Interviewer: The target is the ribonuclease P protein component from Actinomycetota: MRGEEVCLVRTIKSSREIDSLFRESRRISTSLITALIKITPEGRGQDGRVAFIAGKRMGNAPTRNRAKRVMRETVRRAGGPWPGVDVVLISNARTGSAKPRSLDAAVASLVERAGINS

The starting minibinder is: DSKEEAMEILEDMAKNPKKEDLVEEDGELVYPGAAPLAVYLFEDVSLDQLKDMLKRLKKMKKNPKYFKEFVENFINVAKYMIKRKSQ

Structure prediction before any mutation:
Amino acid sequence: MRGEEVCLVRTIKSSREIDSLFRESRRISTSLITALIKITPEGRGQDGRVAFIAGKRMGNAPTRNRAKRVMRETVRRAGGPWPGVDVVLISNARTGSAKPRSLDAAVASLVERAGINS
Amino acid sequence: DSKEEAMEILEDMAKNPKKEDLVEEDGELVYPGAAPLAVYLFEDVSLDQLKDMLKRLKKMKKNPKYFKEFVENFINVAKYMIKRKSQ
Repeated sequence: MRGEEVCLVRTIKSSREIDSLFRESRRISTSLITALIKITPEGRGQDGRVAFIAGKRMGNAPTRNRAKRVMRETVRRAGGPWPGVDVVLISNARTGSAKPRSLDAAVASLVERAGINS
Repeated sequence: DSKEEAMEILEDMAKNPKKEDLVEEDGELVYPGAAPLAVYLFEDVSLDQLKDMLKRLKKMKKNPKYFKEFVENFINVAKYMIKRKSQ
């Protein structure tokens, strides 16, 4: 069931949409993860979203998949997705091997610095 | 090389999308981080590098092993960024 479902990915063709990403995105980093944060588009009828990306210098696919998995688990523990914001979390080389408590602290720091839930 | 690392990430995303990374939005499946990621990656490269990446993305669009909708998004962001970096 994966080929057709994946092929429906929406194409962005508007320079206005792309320009909005530049102007409205915030970048906040810790030693373990980087967050790109944007206000959820109005009128979508949906809560905020979180996407998980394996970052640069991550090596092979199993390492990248582990990094995404641990970030996803950390966001669940932190109560995300968060209303009103779309977040992209990007891993680095340390993310996949970090202890859960360290990842929890990193996400908590990002949430506080971004003004989410404050 | 920042260019090669960025291309590896984009290529992997276009070749091996995971269902868990996709969300439903108004009856369509979307990868919510794809465009923001492309912006993030393209900021770190020079104009000349980005022009080279655009050439490679156009070739990727013609190769059936890549999901062309993802590649099209990367192309659109790259074109915008080239124009922006040229000013």

Designer: Every structure and binding effect here is predicted by assessing modelled interfaces, not measured.

Interviewer: Suppose the first trial swaps in p.Tyr40Gln and p.Asn73Gln. Would that upgrade binding?

Designer: No, it is a large predicted downgrade, with no reliable pose. In the starting binder, Tyr40 rests on the target's Arg27, Leu36 and Ile90, while Asn73 hydrogen-bonds to the backbone of target Arg10 and Ile12. Glutamine lacks tyrosine's broad ring and may overreach asparagine's partners, so either mutation could be responsible.

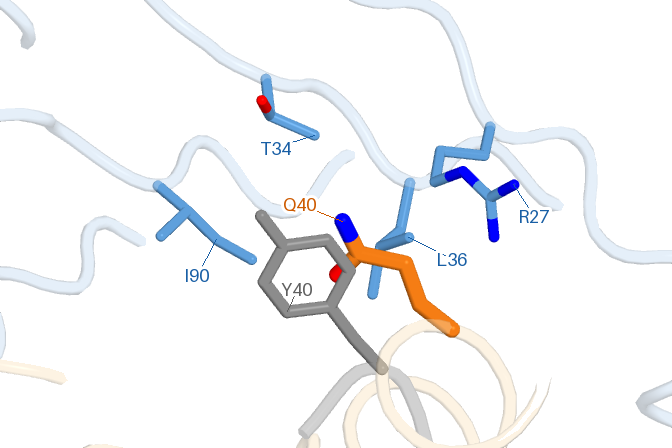
The p.Tyr40Gln site near target Arg27, Leu36 and Ile90, with the old side chain gray, the new one orange and target residues blue. These views use one predicted model apiece and draw its polar contacts as dashes; only those that persist from model to model count as bonds in the text.

Interviewer: Is the binder worse after p.Leu22Glu and p.Leu41Glu than the current lead, our starting design?

Designer: Yes, it is predicted to bind far worse. Leu22 lies against target Val6, and Leu41 against target Lys56. The variant cannot be placed with confidence, but trading greasy side chains for charges plausibly spoils that packing.

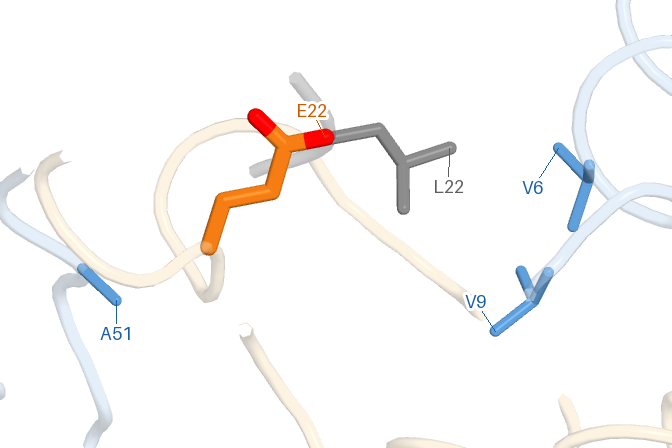
The p.Leu22Glu variant laid onto the earlier pose, near target Val6, Val9 and Ala51.

Interviewer: True or false: p.Val77Ile would outperform the current lead.

Designer: False, the predictions roughly tie, so Val77 stays. Both side chains touch target Ile18, and the extra carbon finds no new partner. Elsewhere, binder Asp44 gains a salt bridge to target Arg27 while binder Asp21 loses its bridges to target Lys68 and Arg72.

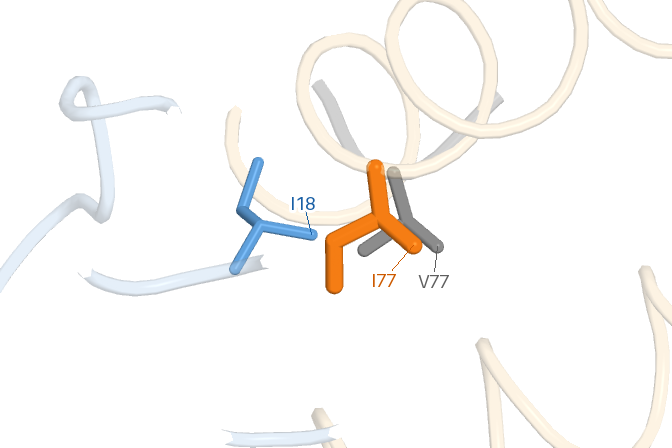
The p.Val77Ile site beside target Ile18.

Interviewer: Which direction does binding move with p.Asp26Tyr?

Designer: Downward, in the prediction. Asp26 sits in a binder loop and only grazes target Gln46, and the variant's placement is uncertain. The contacts don't explain this drop.

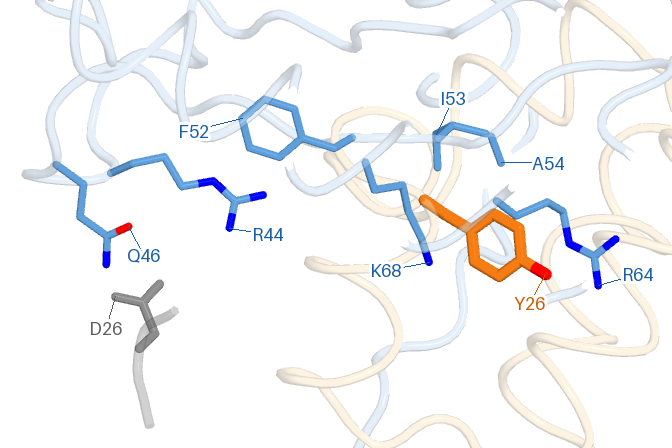
The p.Asp26Tyr variant laid onto the earlier pose, near target Arg44, Gln46 and Arg64.

Interviewer: Does a variant with p.Glu20Trp and p.Leu29Asn retain, exceed or fall short of the current lead's binding?

Designer: It is predicted to fall short, and no dependable complex emerges. Glu20 lies against target Arg72, with a backbone hydrogen bond to it, while Leu29 brushes the target's Leu8 to Arg10 stretch. Losing an acid beside arginine could hurt, as could losing a hydrophobic strand residue.

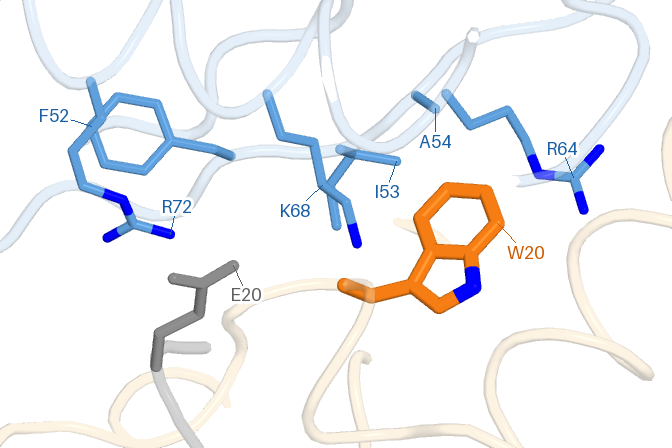
The p.Glu20Trp variant laid onto the earlier pose, near target Lys68 and Arg72.

Interviewer: Would p.Glu25Gln with p.Glu43Trp improve on the current lead?

Designer: No, it is a predicted step backward. Binder Glu25 forms a salt bridge with target Arg44, and binder Glu43 with target Arg27. Neither replacement is charged, which may explain the decline, though the new pose is too uncertain to check.

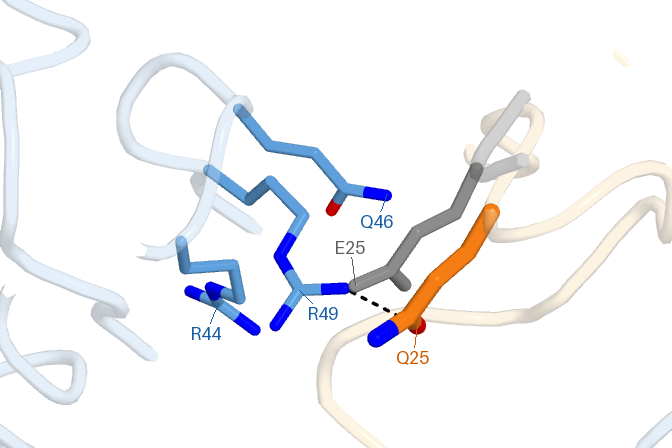
The p.Glu25Gln site near target Arg44, Gln46 and Arg49.

Interviewer: Suppose someone swaps in p.Ala35Ser and p.Tyr40Glu. Is that an upgrade?

Designer: No, the modelled downgrade is large, and the pose is unresolved. Both are on the binder's second helix, where Ala35 just reaches target Ile12 and Leu21, and Tyr40 covers target Leu36 and Ile90. Polar replacements probably suit these oily surfaces poorly. Tyr40 has again been replaced in a much weaker variant, though never alone.

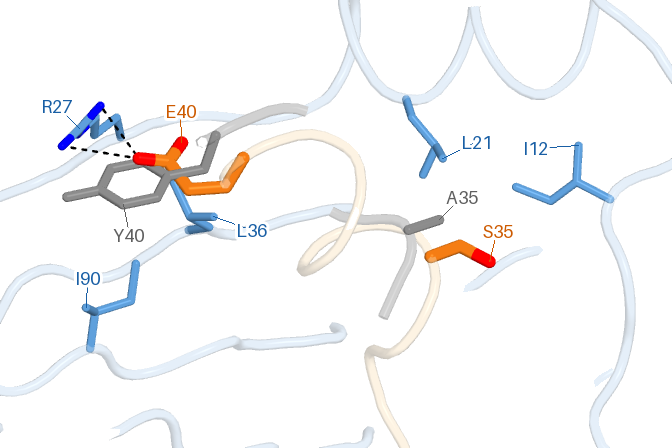
The p.Ala35Ser and p.Tyr40Glu sites near target Ile12, Leu21, Arg27, Leu36 and Ile90.

Interviewer: Does p.Met13Phe make a worse binder than the current lead?

Designer: No, it is expected to bind about the same. Met13, on the first helix, has no stable target contact, whereas phenylalanine reaches target Ile53. That sensible hydrophobic pairing brings no clear gain, so methionine stays.

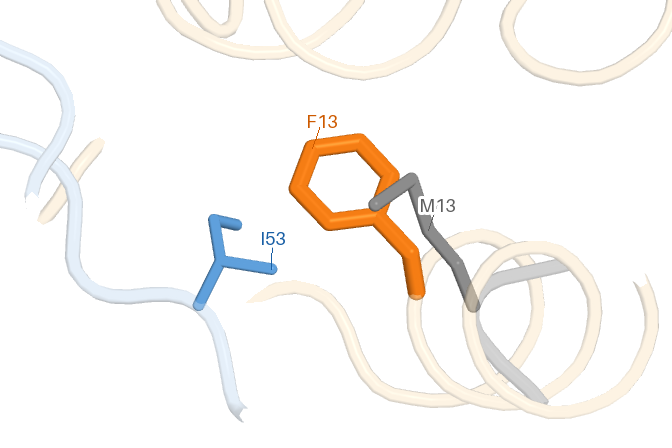
The p.Met13Phe site beside target Ile53.

Interviewer: True or false: p.Glu24Trp with p.Asn73His would outperform the current lead.

Designer: False, it is predicted to underperform, without a trustworthy pose. Glu24 only skims target Gln46 and Arg49. Histidine may be unable to reproduce Asn73's hydrogen bonds to the target backbone, but the bulky tryptophan could also be at fault.

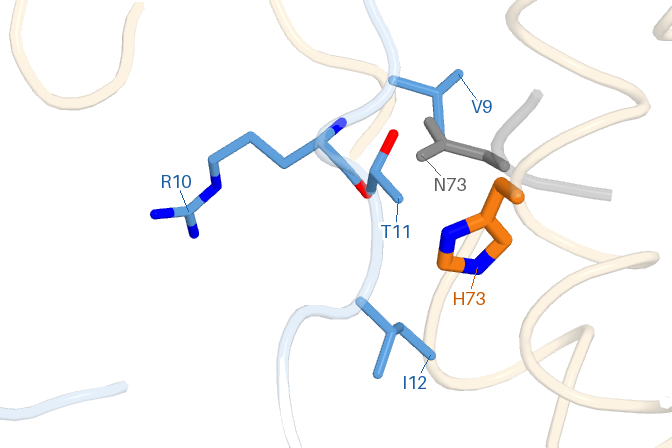
The p.Asn73His site near target Arg10, Thr11 and Ile12.

Interviewer: Which way does binding move with p.Pro36Leu and p.Asp44Gln?

Designer: Sharply upward in the prediction, and this becomes the current lead. Pro36, in the second helix, touches target Leu21 and Val88; leucine instead lies against target Ser25, Leu36 and Lys38. Binder position 44 gives up its salt bridge with target Lys56, and the glutamine merely brushes target Arg27. Leucine's longer reach and better helix compatibility are an appealing explanation, but the mutations aren't tested separately.

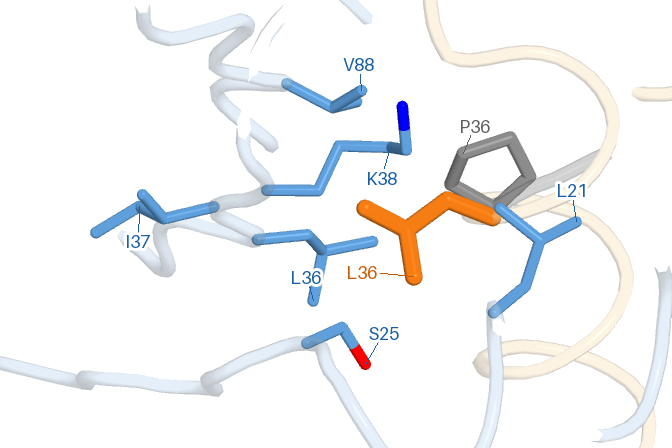
The p.Pro36Leu site near target Leu21, Ser25, Leu36, Lys38 and Val88.

Interviewer: Does adding p.Leu29Phe and p.Gly33Ala retain, exceed or fall short of that binding?

Designer: It falls far short in the model. In the current lead, Leu29 makes backbone hydrogen bonds with target Leu8 and Arg10, as paired strands do. Phenylalanine touches target Leu8 and Val9 but loses those bonds, while Ala33, like the glycine, has only glancing contact around target Val88. The binder shifts, and its Glu25 loses the bridge to target Arg44. Added bulk at either site may disturb the fit.

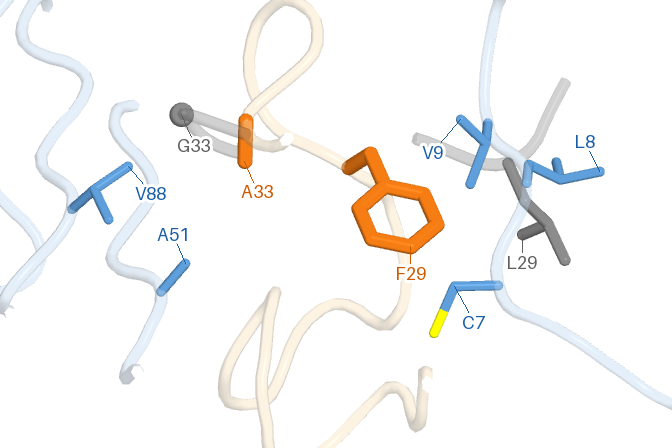
The p.Leu29Phe and p.Gly33Ala sites, with the old binder laid onto the new pose, near target Leu8, Val9, Ala51 and Val88.

Interviewer: Would p.Glu5Lys with p.Ala35Trp be an improvement?

Designer: No, it is a major predicted step backward, with no convincing placement. Binder Glu5 pairs with target Arg57, where lysine would bring like charges together. Tryptophan may also be too large for Ala35's space beside target Ile12 and Leu21.

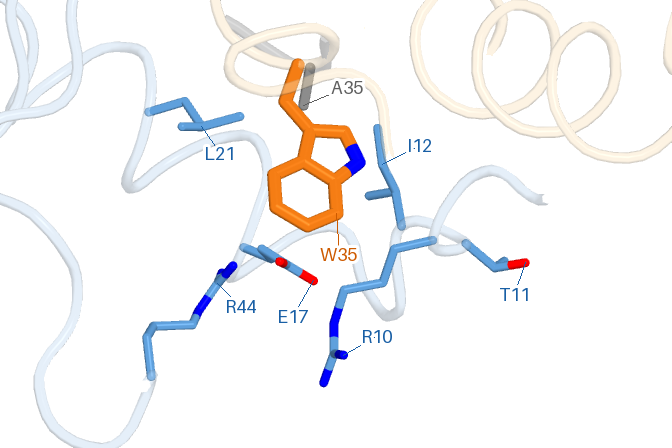
The p.Ala35Trp site near target Ile12, Glu17 and Leu21.

Interviewer: Suppose we take p.Pro32Glu alone. An upgrade?

Designer: No, a steep downgrade is predicted. The binder's loop residue Pro32 nestles against target Arg44 and Arg49. Glutamate forms a salt bridge with target Arg10, but also comes close to target Glu17 and Asp86, and the pose moves. Repulsion and the loss of proline's rigidity probably outweigh the new bridge.

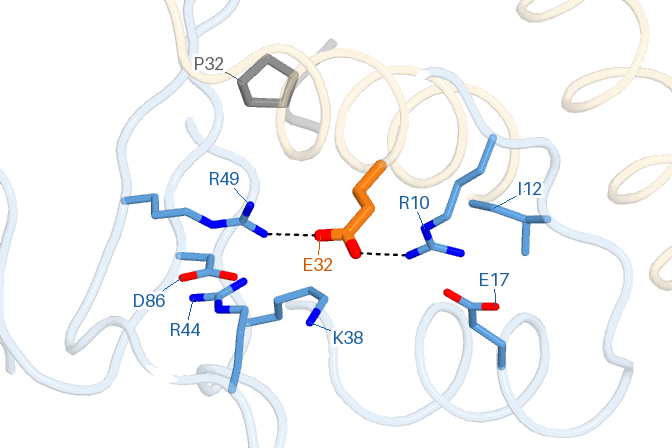
The p.Pro32Glu site, with the old binder laid onto the new pose, near target Arg10, Glu17, Arg44, Arg49 and Asp86.

Interviewer: Is the binder worse after p.Phe67Val and p.Asn73Ile?

Designer: Yes, its predicted binding is worse. Phe67 touches target Arg2 and Val6, while the shorter valine has no lasting contact. Ile73 still meets target Thr11, but its side chain cannot hydrogen-bond to the backbone of target Arg10 and Ile12. Either loss could matter.

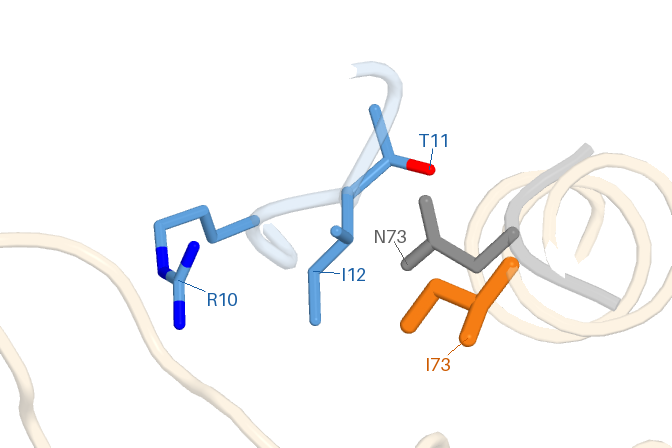
The p.Asn73Ile site near target Arg10, Thr11 and Ile12.

Interviewer: True or false: p.Pro17Val would outperform the current lead.

Designer: True, it is predicted to bind better, and it becomes the current lead. Neither residue at this binder loop position keeps contact with the target. Elsewhere, binder Asp12 gains salt bridges to target Arg64 and Lys68, while binder Glu5 loses its bridge to target Arg57. The loop may let the first helix settle differently, but the contacts give no direct explanation.

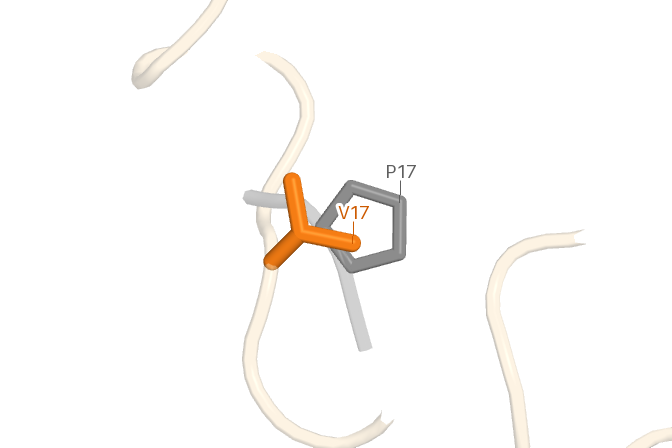
The p.Pro17Val site, with no target residue close enough to draw.

Interviewer: Where does binding go with p.Ala35Val and p.Leu37Ala?

Designer: Far downward, according to the model. Val35 keeps alanine's contact with target Ile12 and adds target Leu21. Leu37, however, sits against target Ile53 and Ile90, and alanine scarcely reaches that surface. A gap in the hydrophobic packing is a likely cause, though this pair cannot establish it.

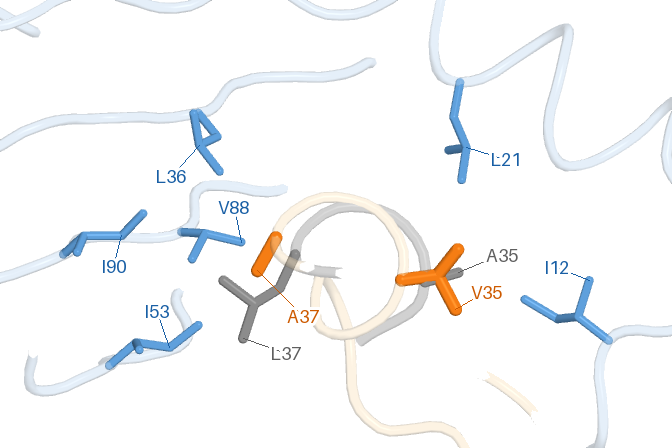
The p.Ala35Val and p.Leu37Ala sites near target Ile12, Leu21, Ile53 and Ile90.

Interviewer: Does p.Glu24Arg retain, exceed or fall short of the current lead's binding?

Designer: It is predicted to fall far short. Glu24, on the binder's first strand, lightly touches target Gly43 and Arg44; arginine holds no contact. The pose shifts, with binder Val23 leaving target Arg44 and binder Glu25 leaving target Pro41 and Gly43. A positive charge may be unwelcome beside this arginine-bearing loop.

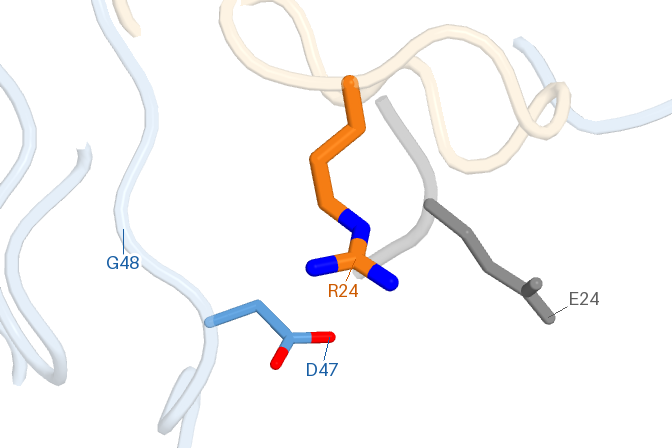
The p.Glu24Arg site, with the old binder laid onto the new pose, near target Asp47 and Gly48.

Interviewer: Would p.Lys19Glu with p.Ala35Val improve on the current lead?

Designer: Yes, it is a predicted improvement, and both are kept. Val35 again extends from target Ile12 to Leu21, this time with binder Leu37 intact, which points toward p.Leu37Ala as the earlier problem. Binder position 19 has no persistent contact before or after, though an acid may complement this basic target from a distance. Neither mutation can take sole credit.

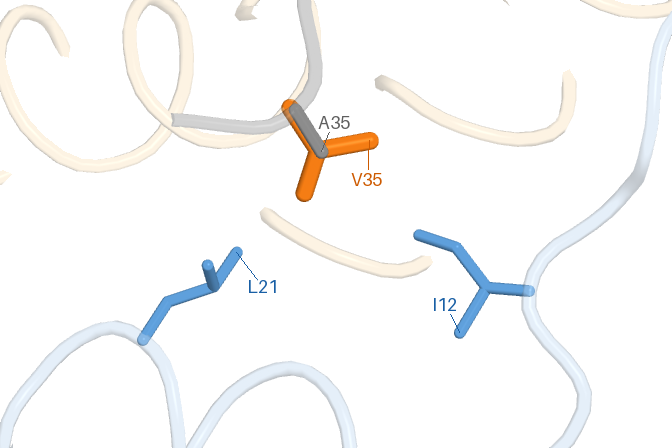
The p.Ala35Val site beside target Ile12 and Leu21.

Interviewer: Which design is best overall?

Designer: That last one, carrying p.Pro17Val, p.Lys19Glu, p.Ala35Val, p.Pro36Leu and p.Asp44Gln. It is predicted to bind far better than the start, with a confidently modelled interface. Its sequence is: DSKEEAMEILEDMAKNVKEEDLVEEDGELVYPGAVLLAVYLFEQVSLDQLKDMLKRLKKMKKNPKYFKEFVENFINVAKYMIKRKSQ

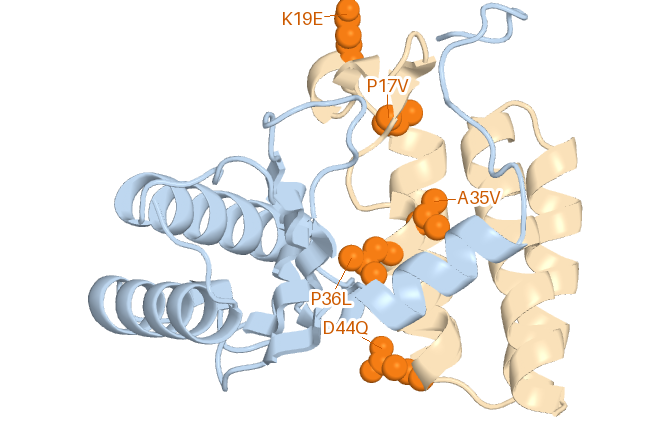
The whole final complex, with the target pale blue, the binder pale orange and side chains that differ from the start as orange spheres.

Interviewer: What does this target want from a binder?

Designer: The predictions favor a hydrophobic face on the binder's second helix: Val35 against target Ile12 and Leu21, Leu36 against the target's own Leu36, Leu37 against target Ile53 and Ile90, and the ring of Tyr40 across target Arg27, Leu36 and Ile90. On the fourth helix, binder Val77, Tyr80 and Met81 cover the patch formed by target Ile18 and Phe22, although of these only position 77 is varied.

They also favor keeping the hydrogen bonds to the target's exposed backbone, from the main chain of binder Leu29 and the short amide of binder Asn73. Around the edges, acids suit the target's arginines, with binder Glu25 meeting Arg10 and Arg44, and binder Glu43 meeting Arg27.

They disfavor polar or undersized replacements on the hydrophobic face, very bulky ones at binder position 35, arginine at 24 and glutamate in place of Pro32. Much of this rests on paired mutations, so the preferences of individual positions remain tentative.